# Varying a minibinder against an N-acetyltransferase domain

The target is an N-acetyltransferase domain-containing protein. Its binding site draws on helices, strands and loops, and mixes aromatic side chains with many charged ones.

Target sequence: MEIKLYEKQYFDQLCVVMDMARMQELKSENLEPVFVALKEAPYLEYFLSCKIYVAIKKGRLVGFIGFKPGKIEFIYIDPNEQNKGIATKLMEKVITELQRPIRLEVFTNNEQAKALYEKFGFQTIETIIENWSDEYPVKFSQDTMELR

The starting design is a helical minibinder of 70 residues: MAALFRFTRLYKAFRKAAEEGDLPGFFDEAVRVIRRMSDDMIDAFRRLVLRDFGDEMLDFLEELVEEANQ

Modelled complex:
Amino acid sequence: MEIKLYEKQYFDQLCVVMDMARMQELKSENLEPVFVALKEAPYLEYFLSCKIYVAIKKGRLVGFIGFKPGKIEFIYIDPNEQNKGIATKLMEKVITELQRPIRLEVFTNNEQAKALYEKFGFQTIETIIENWSDEYPVKFSQDTMELR
Amino acid sequence: MAALFRFTRLYKAFRKAAEEGDLPGFFDEAVRVIRRMSDDMIDAFRRLVLRDFGDEMLDFLEELVEEANQ
């Protein structure tokens, strides 16, 4: 498995992995109806403005991590490739490169992701509860975690 | 990741306001969302609002950002 810098040629594969992993994440929060495919997302420009490493396994993209100075913005793994240490290797790559402190945001109830971040030394520094909107009043809770 | 939700939530609110002409109807919610957005996200959102909704909606966004900083 190779970890390398994102290139435009990976865009379609990245969209497939993002959309699958994002839907899995949203289902766990009862937020399925707010799903937007990455190619249609209003945050696409912001997403691509991040520095991105991709994990490639036998020519196939199986995960990626995006970050900015001091912040990890996203990490997603192909749902069929989860629990194989891919997220750990992506986190190792980025944590070595970023200056401390490093922050990230995660759904409060995503125990698996939080366990991974805690293994790296991240600690929760804030928890907030939000409603999606007045028209779709599903509450969700998110944590800000920090590695000093 | 939860941070990207704010971007999508805010964009849908602006699209609705642009289509229906109801700028005051989401002011307090939008201010609360903007308070949680990074400067980089807000800058990206400024470019998106200008591109998709024009100068009047960008002026409204700046009003929301000003309120969020108080």

All structures and binding effects here are predicted by computation; none was measured at the bench. Each candidate is made from, and compared with, the best design so far, the incumbent. Substitutions are always in the binder.

## 1. Y11->G and R36->V

The predicted consequence of Y11->G with R36->V is greatly weakened binding. Binder Y11 rests on target P42, while binder R36 pairs with target E126 and lies against I128. Neither replacement keeps a steady contact. Glycine may also destabilize helix 1, but the two effects cannot be separated.

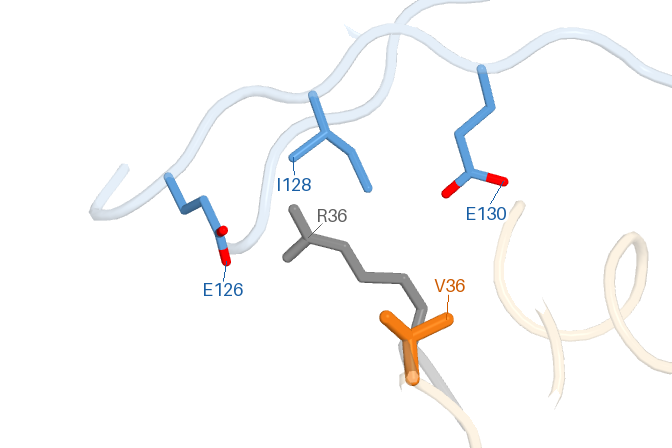
R36->V near target E126, I128 and E130, with the old side chain gray, the new one orange and target residues blue. The close-ups each come from a single predicted structure, whose polar contacts are dashed; the text counts only contacts that most of the models share.

## 2. L4->M and L48->H

The L4->M, L48->H variant looks, as modelled, like a worse binder than the incumbent. Methionine reaches beyond target Y43 to M18 and F74, and histidine stays on target P42, adding a hydrogen bond to its backbone. However, binder M1 loses its backbone hydrogen bonds to target R22 and Y76, which may outweigh these gains.

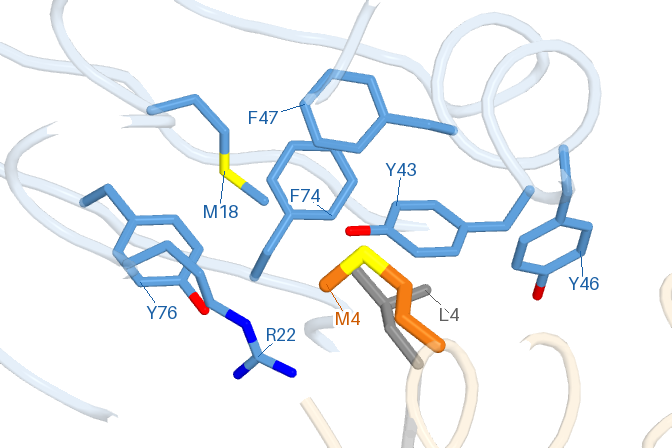
L4->M among target M18, Y43 and F74.

## 3. A2->G

With A2->G, the prediction is that the binder may well hold the target more avidly. Alanine leans on target Q142, whereas glycine hydrogen-bonds to it through the backbone. Removing the methyl group probably lets the main chain settle closer, although a few contacts elsewhere lapse. This candidate becomes the incumbent.

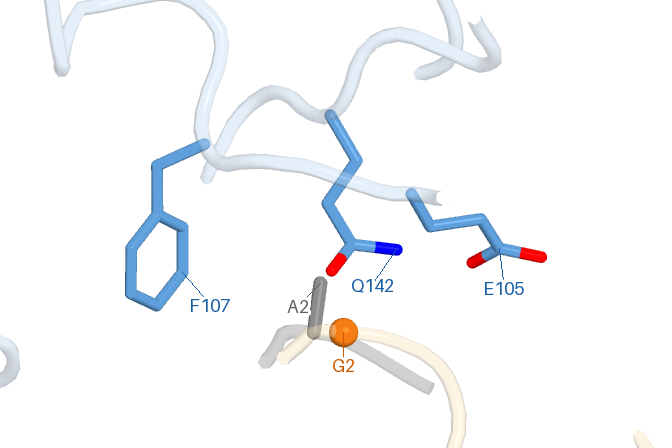
A2->G beside target E105, F107 and Q142.

## 4. L4->V and Y11->A

With L4->V and Y11->A installed, the binder is expected to prove inferior. Valine keeps target Y43 but loses Y46, which leucine reaches in the incumbent, and alanine still meets target P42. Both side chains are smaller and plausibly bury less surface, so either could be responsible.

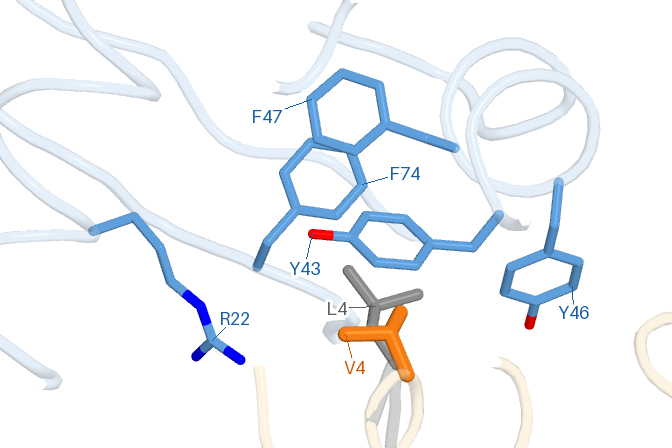
L4->V near target Y43, Y46 and F74.

## 5. A44->T

The A44->T change seems to do nothing to predicted binding. Threonine keeps alanine's contact with target Y46 and extends to E45. That extra reach from helix 3 brings no evident benefit, and the incumbent stays.

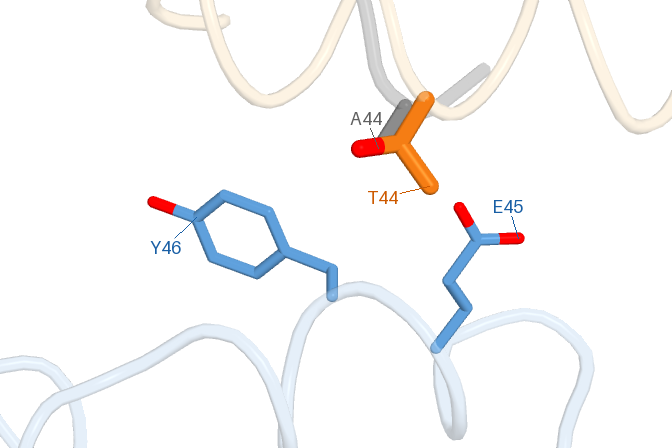
A44->T against target E45 and Y46.

## 6. F7->Y and S38->A

As for F7->Y with S38->A, the computed binding is far looser. The ring at binder position 7 trades target Y46 for P42 while keeping Y43. Binder L4 also loses target Y46, and the serine's glancing contact with it disappears. Poorer packing around that tyrosine could be the cause, as could a disturbed binder loop at position 38.

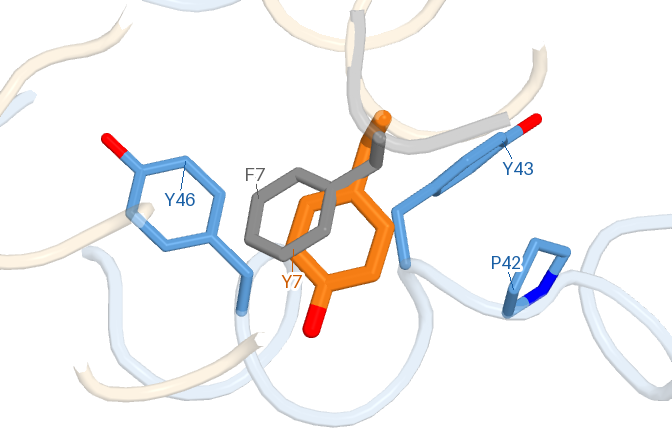
F7->Y with target P42, Y43 and Y46.

## 7. M1->G and A44->I

The modelled consequence of M1->G with A44->I is preserved binding. Glycine gives up methionine's contacts with target F74 and Y76 but makes a main-chain hydrogen bond with target E73. Isoleucine, like threonine before it, touches target E45 and Y46. Neither substitution is kept.

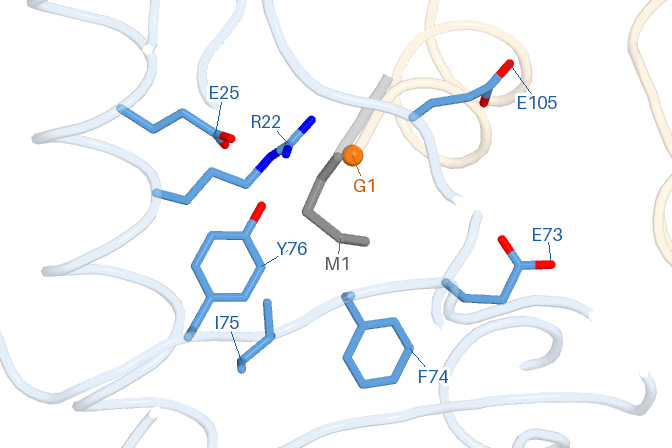
M1->G near target E73, F74 and Y76.

## 8. M1->G

Alone, the M1->G variant looks neither better nor worse than the incumbent in the prediction. The glycine backbone hydrogen-bonds to target E73 and Y76, perhaps offsetting the lost side-chain packing. Binder R6 also drops its salt bridge to target E130, without an apparent net cost.

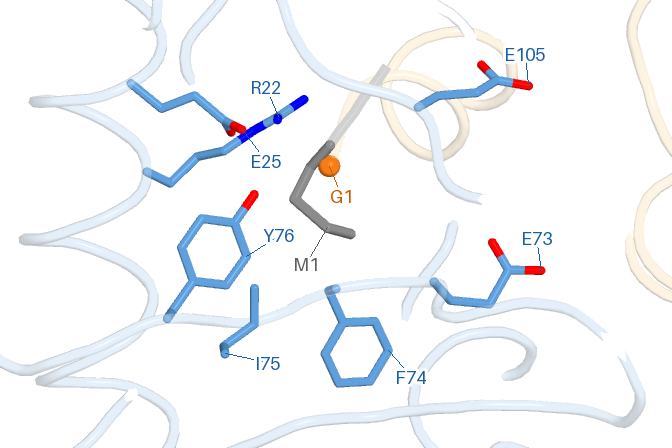
M1->G on its own, beside target E73, F74 and Y76.

## 9. A3->H and R36->F

With A3->H and R36->F, the modelled binder may well bind less avidly. Histidine lies against target K71, E73 and E105, where alanine only grazes the glutamates. Phenylalanine retains target I128 but cannot replace arginine's salt bridge to target E126. The lost charge pair is a reasonable suspect, though crowding by histidine could contribute.

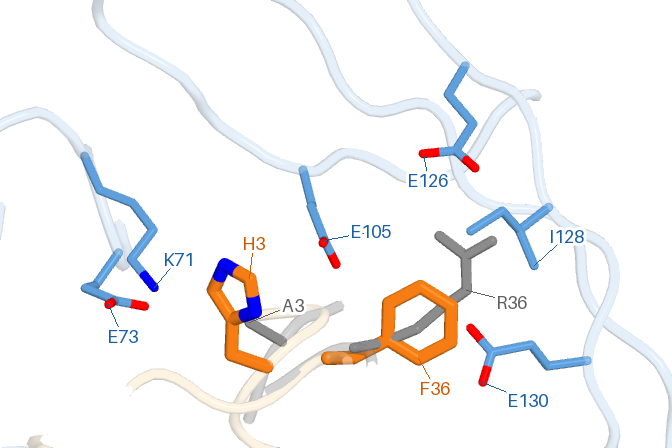
A3->H and R36->F with target K71, E73, E105, E126 and I128.

## 10. L4->F and A44->M

With L4->F and A44->M in place, the binder is expected to prove equivalent. Phenylalanine keeps target Y43, leaves Y46 and reaches M18, R22, F47 and F74. Methionine spans target E45, Y46 and S49. The contacts do not explain why so much added packing gains nothing.

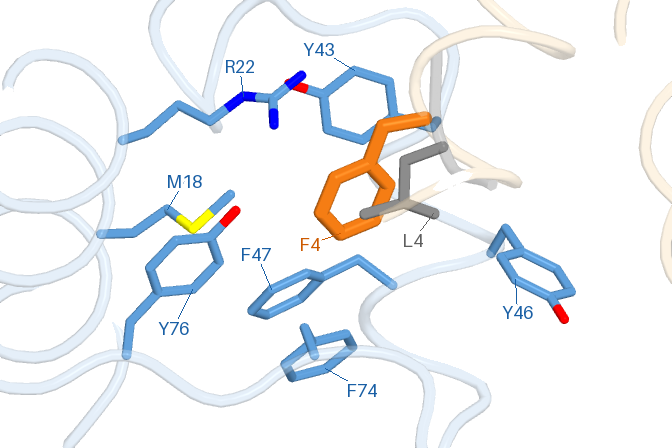
L4->F among target M18, R22, Y43, F47 and F74.

## 11. D40->Q

The D40->Q change seems to hurt predicted binding. Aspartate forms a salt bridge with target K68; glutamine still touches and hydrogen-bonds to that lysine, but carries no charge. Since the contact survives, electrostatic attraction is probably what matters at this point on helix 3.

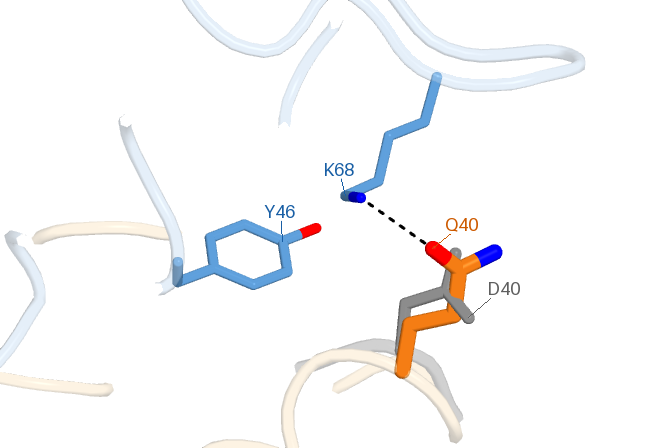
D40->Q beside target Y46 and K68.

## 12. F5->N

Turning to F5->N, the binder is predicted to bind far more tightly. Phenylalanine sits against target E130, W132 and F140. Asparagine keeps target W132 and hydrogen-bonds to R22, so a small amide apparently suits this partly polar pocket better. Binder M1 also gains a main-chain hydrogen bond with target E73 and contacts with E105 and V106. The incumbent now carries A2->G and F5->N.

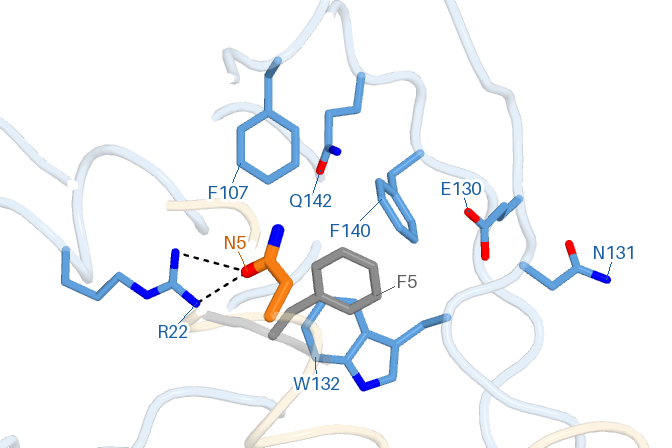
F5->N among target R22, E130, W132 and F140.

## 13. G2->K

The computed consequence of G2->K is much weaker binding. In this incumbent, glycine only skims target E105 and Q142. Lysine presses on both, plus target V106 and F107, and binder M1 loses those latter contacts. Given that glycine also outranks alanine, there seems to be little room for a side chain here.

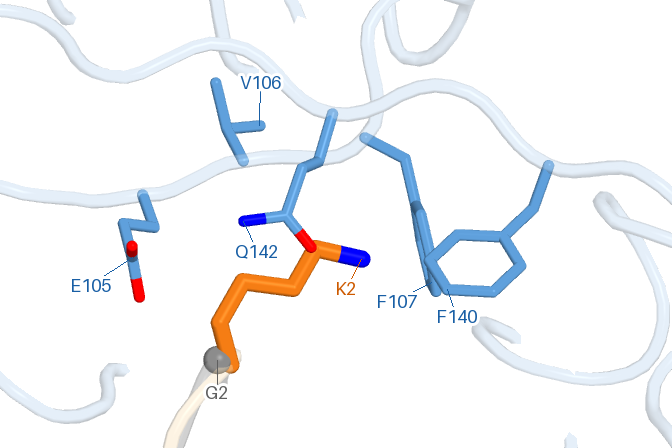
G2->K against target E105, V106, F107 and Q142.

## 14. S38->I

The S38->I variant looks like a far worse binder in the model. Serine only brushes target Y46, and isoleucine makes no lasting contact, so direct interactions explain little. Binder D40 switches from target K68 to K71, and binder D43 pairs with target R103, suggesting that the altered loop repositions helix 3. A structural role for serine would also fit candidate 6.

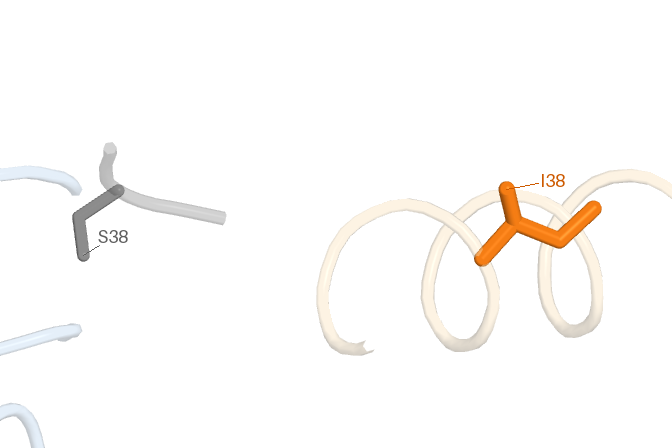
S38->I, with the old binder laid onto the new pose and no target residue close enough to draw.

## 15. R9->L and M41->P

With R9->L and M41->P, the prediction is for much less avid binding. Leucine stays on target W132 and F140 but forfeits arginine's salt bridge to target E130 and its hydrogen bonds to the backbone of N131 and W132. Proline still touches target Y46, yet may strain helix 3. Either could account for the drop.

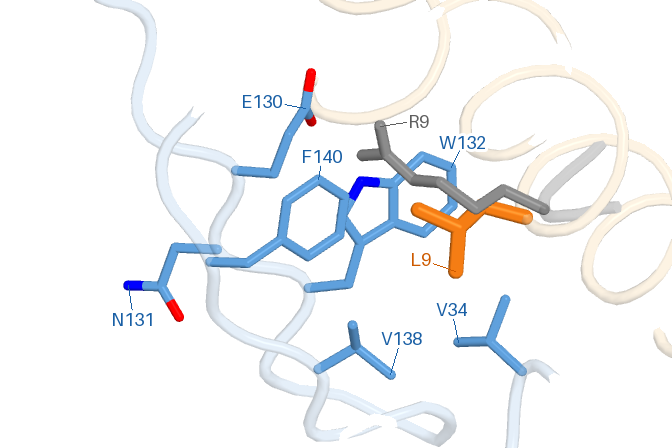
R9->L near target E130, N131, W132 and F140.

## 16. M41->E and A44->T

With M41->E and A44->T installed, the binder is expected to prove superior. Glutamate retains methionine's contact with target Y46 and adds a salt bridge to target K71, despite the nearby negative charge of E73. Threonine adds target E45, and binder N5 gains a hydrogen bond to target Q142. A44->T alone is neutral in an earlier background, which points to the glutamate without isolating it. Both substitutions join the incumbent.

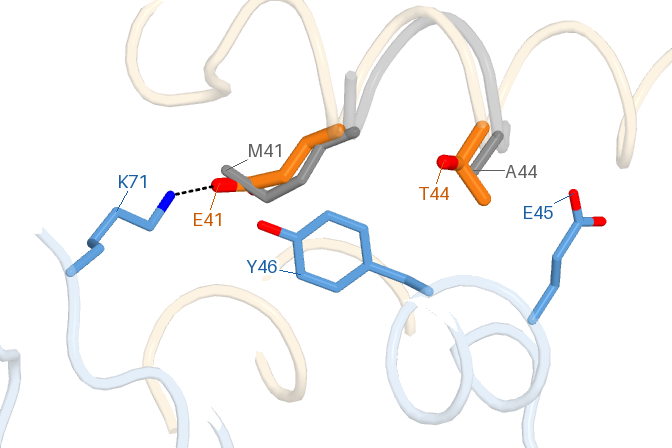
M41->E and A44->T with target E45, Y46 and K71.

## 17. K16->N

The K16->N change seems to leave computed binding where it is. A salt bridge to target E135 becomes a hydrogen bond to the same residue. A neutral polar contact apparently suffices here, unlike at binder position 40, and the incumbent stands.

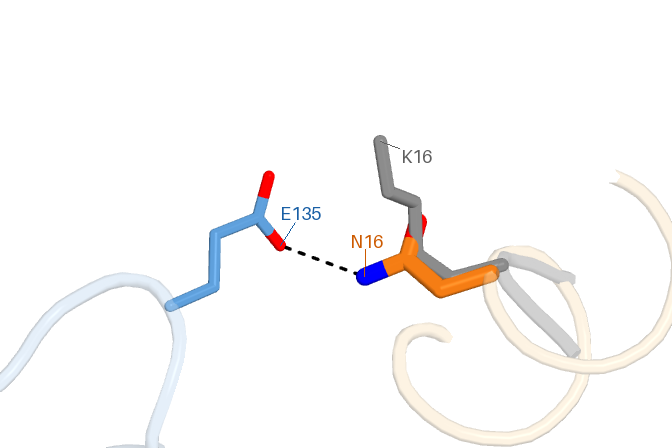
K16->N beside target E135.

## 18. E29->I and R32->L

As for E29->I with R32->L, the modelled binding is looser. Binder E29 touches target S133 and D134 and hydrogen-bonds to the latter's backbone, while binder R32 pairs with its carboxylate. Neither hydrophobic replacement holds on, and binder R36 loses its salt bridge to target E126. Helix 2 probably needs some polar attachment to this loop.

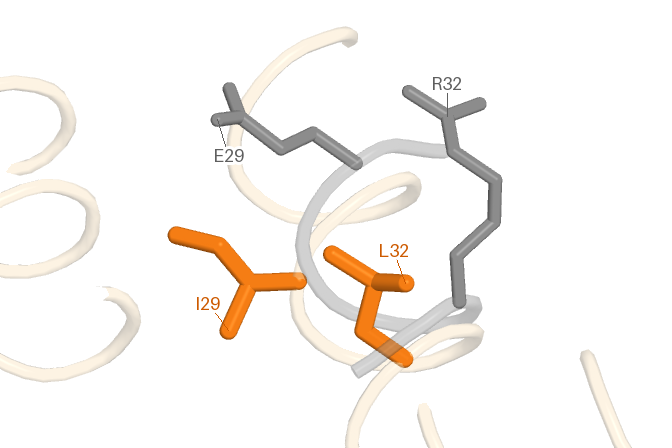
E29->I and R32->L, with the old binder laid onto the new pose and no target residue near enough to show.

## 19. E29->K

The predicted consequence of E29->K is preserved binding. Lysine replaces a close approach of like charges with a salt bridge to target D134, but binder R32 loses its own bridge to that aspartate. One pairing seems simply to replace another, and the substitution is not kept.

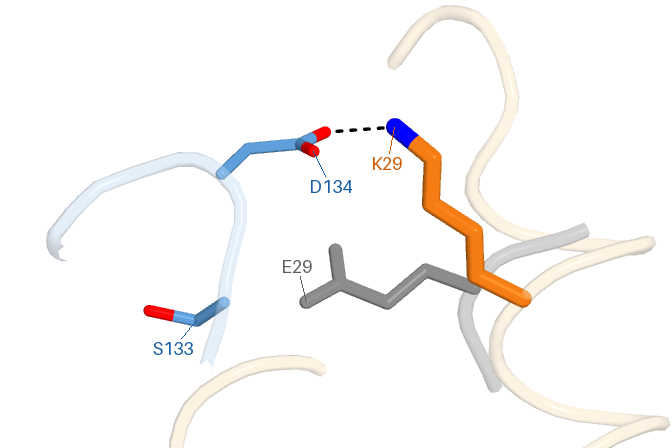
E29->K beside target S133 and D134.

## The best design and what the target wants

The best design is candidate 16, which carries A2->G, F5->N, M41->E and A44->T. It is predicted to bind far better than the start, with a confidently modelled interface.

Final sequence: MGALNRFTRLYKAFRKAAEEGDLPGFFDEAVRVIRRMSDDEIDTFRRLVLRDFGDEMLDFLEELVEEANQ

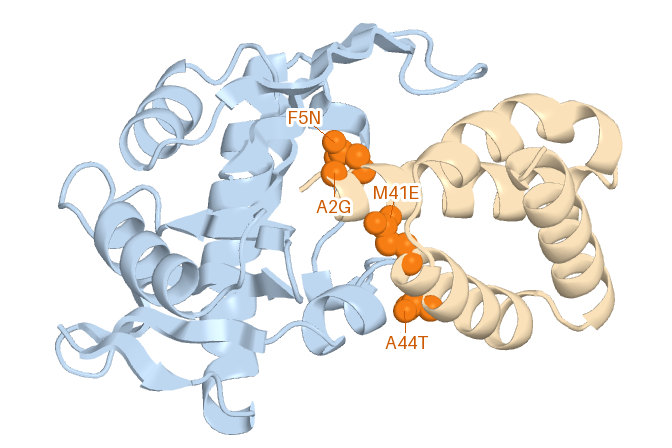
The whole final complex, with the target pale blue, the binder pale orange and side chains that differ from the start as orange spheres.

At the beginning of binder helix 1, the predictions favor glycine at position 2 and asparagine at position 5, where its amide reaches target R22 and Q142. They tolerate glycine at position 1, and show no reward in candidates with a larger residue at position 4. They also favor keeping binder L4, F7 and Y11 on the patch formed by target P42, Y43 and Y46, and binder R9 against target E130 and the W132 loop, although that evidence comes from paired substitutions.

On helix 3, the predictions favor acidic residues at binder positions 40 and 41, facing target K68 and K71, while position 44 accepts several side chains. On helix 2, they favor binder R36 opposite target E126 and a charged partner for target D134, again judging largely from pairs. The changes to avoid are a long side chain at binder position 2, loss of the charge at 40, hydrophobic replacements for the polar contacts of helix 2, and replacement of binder S38, which seems to matter despite scarcely meeting the target.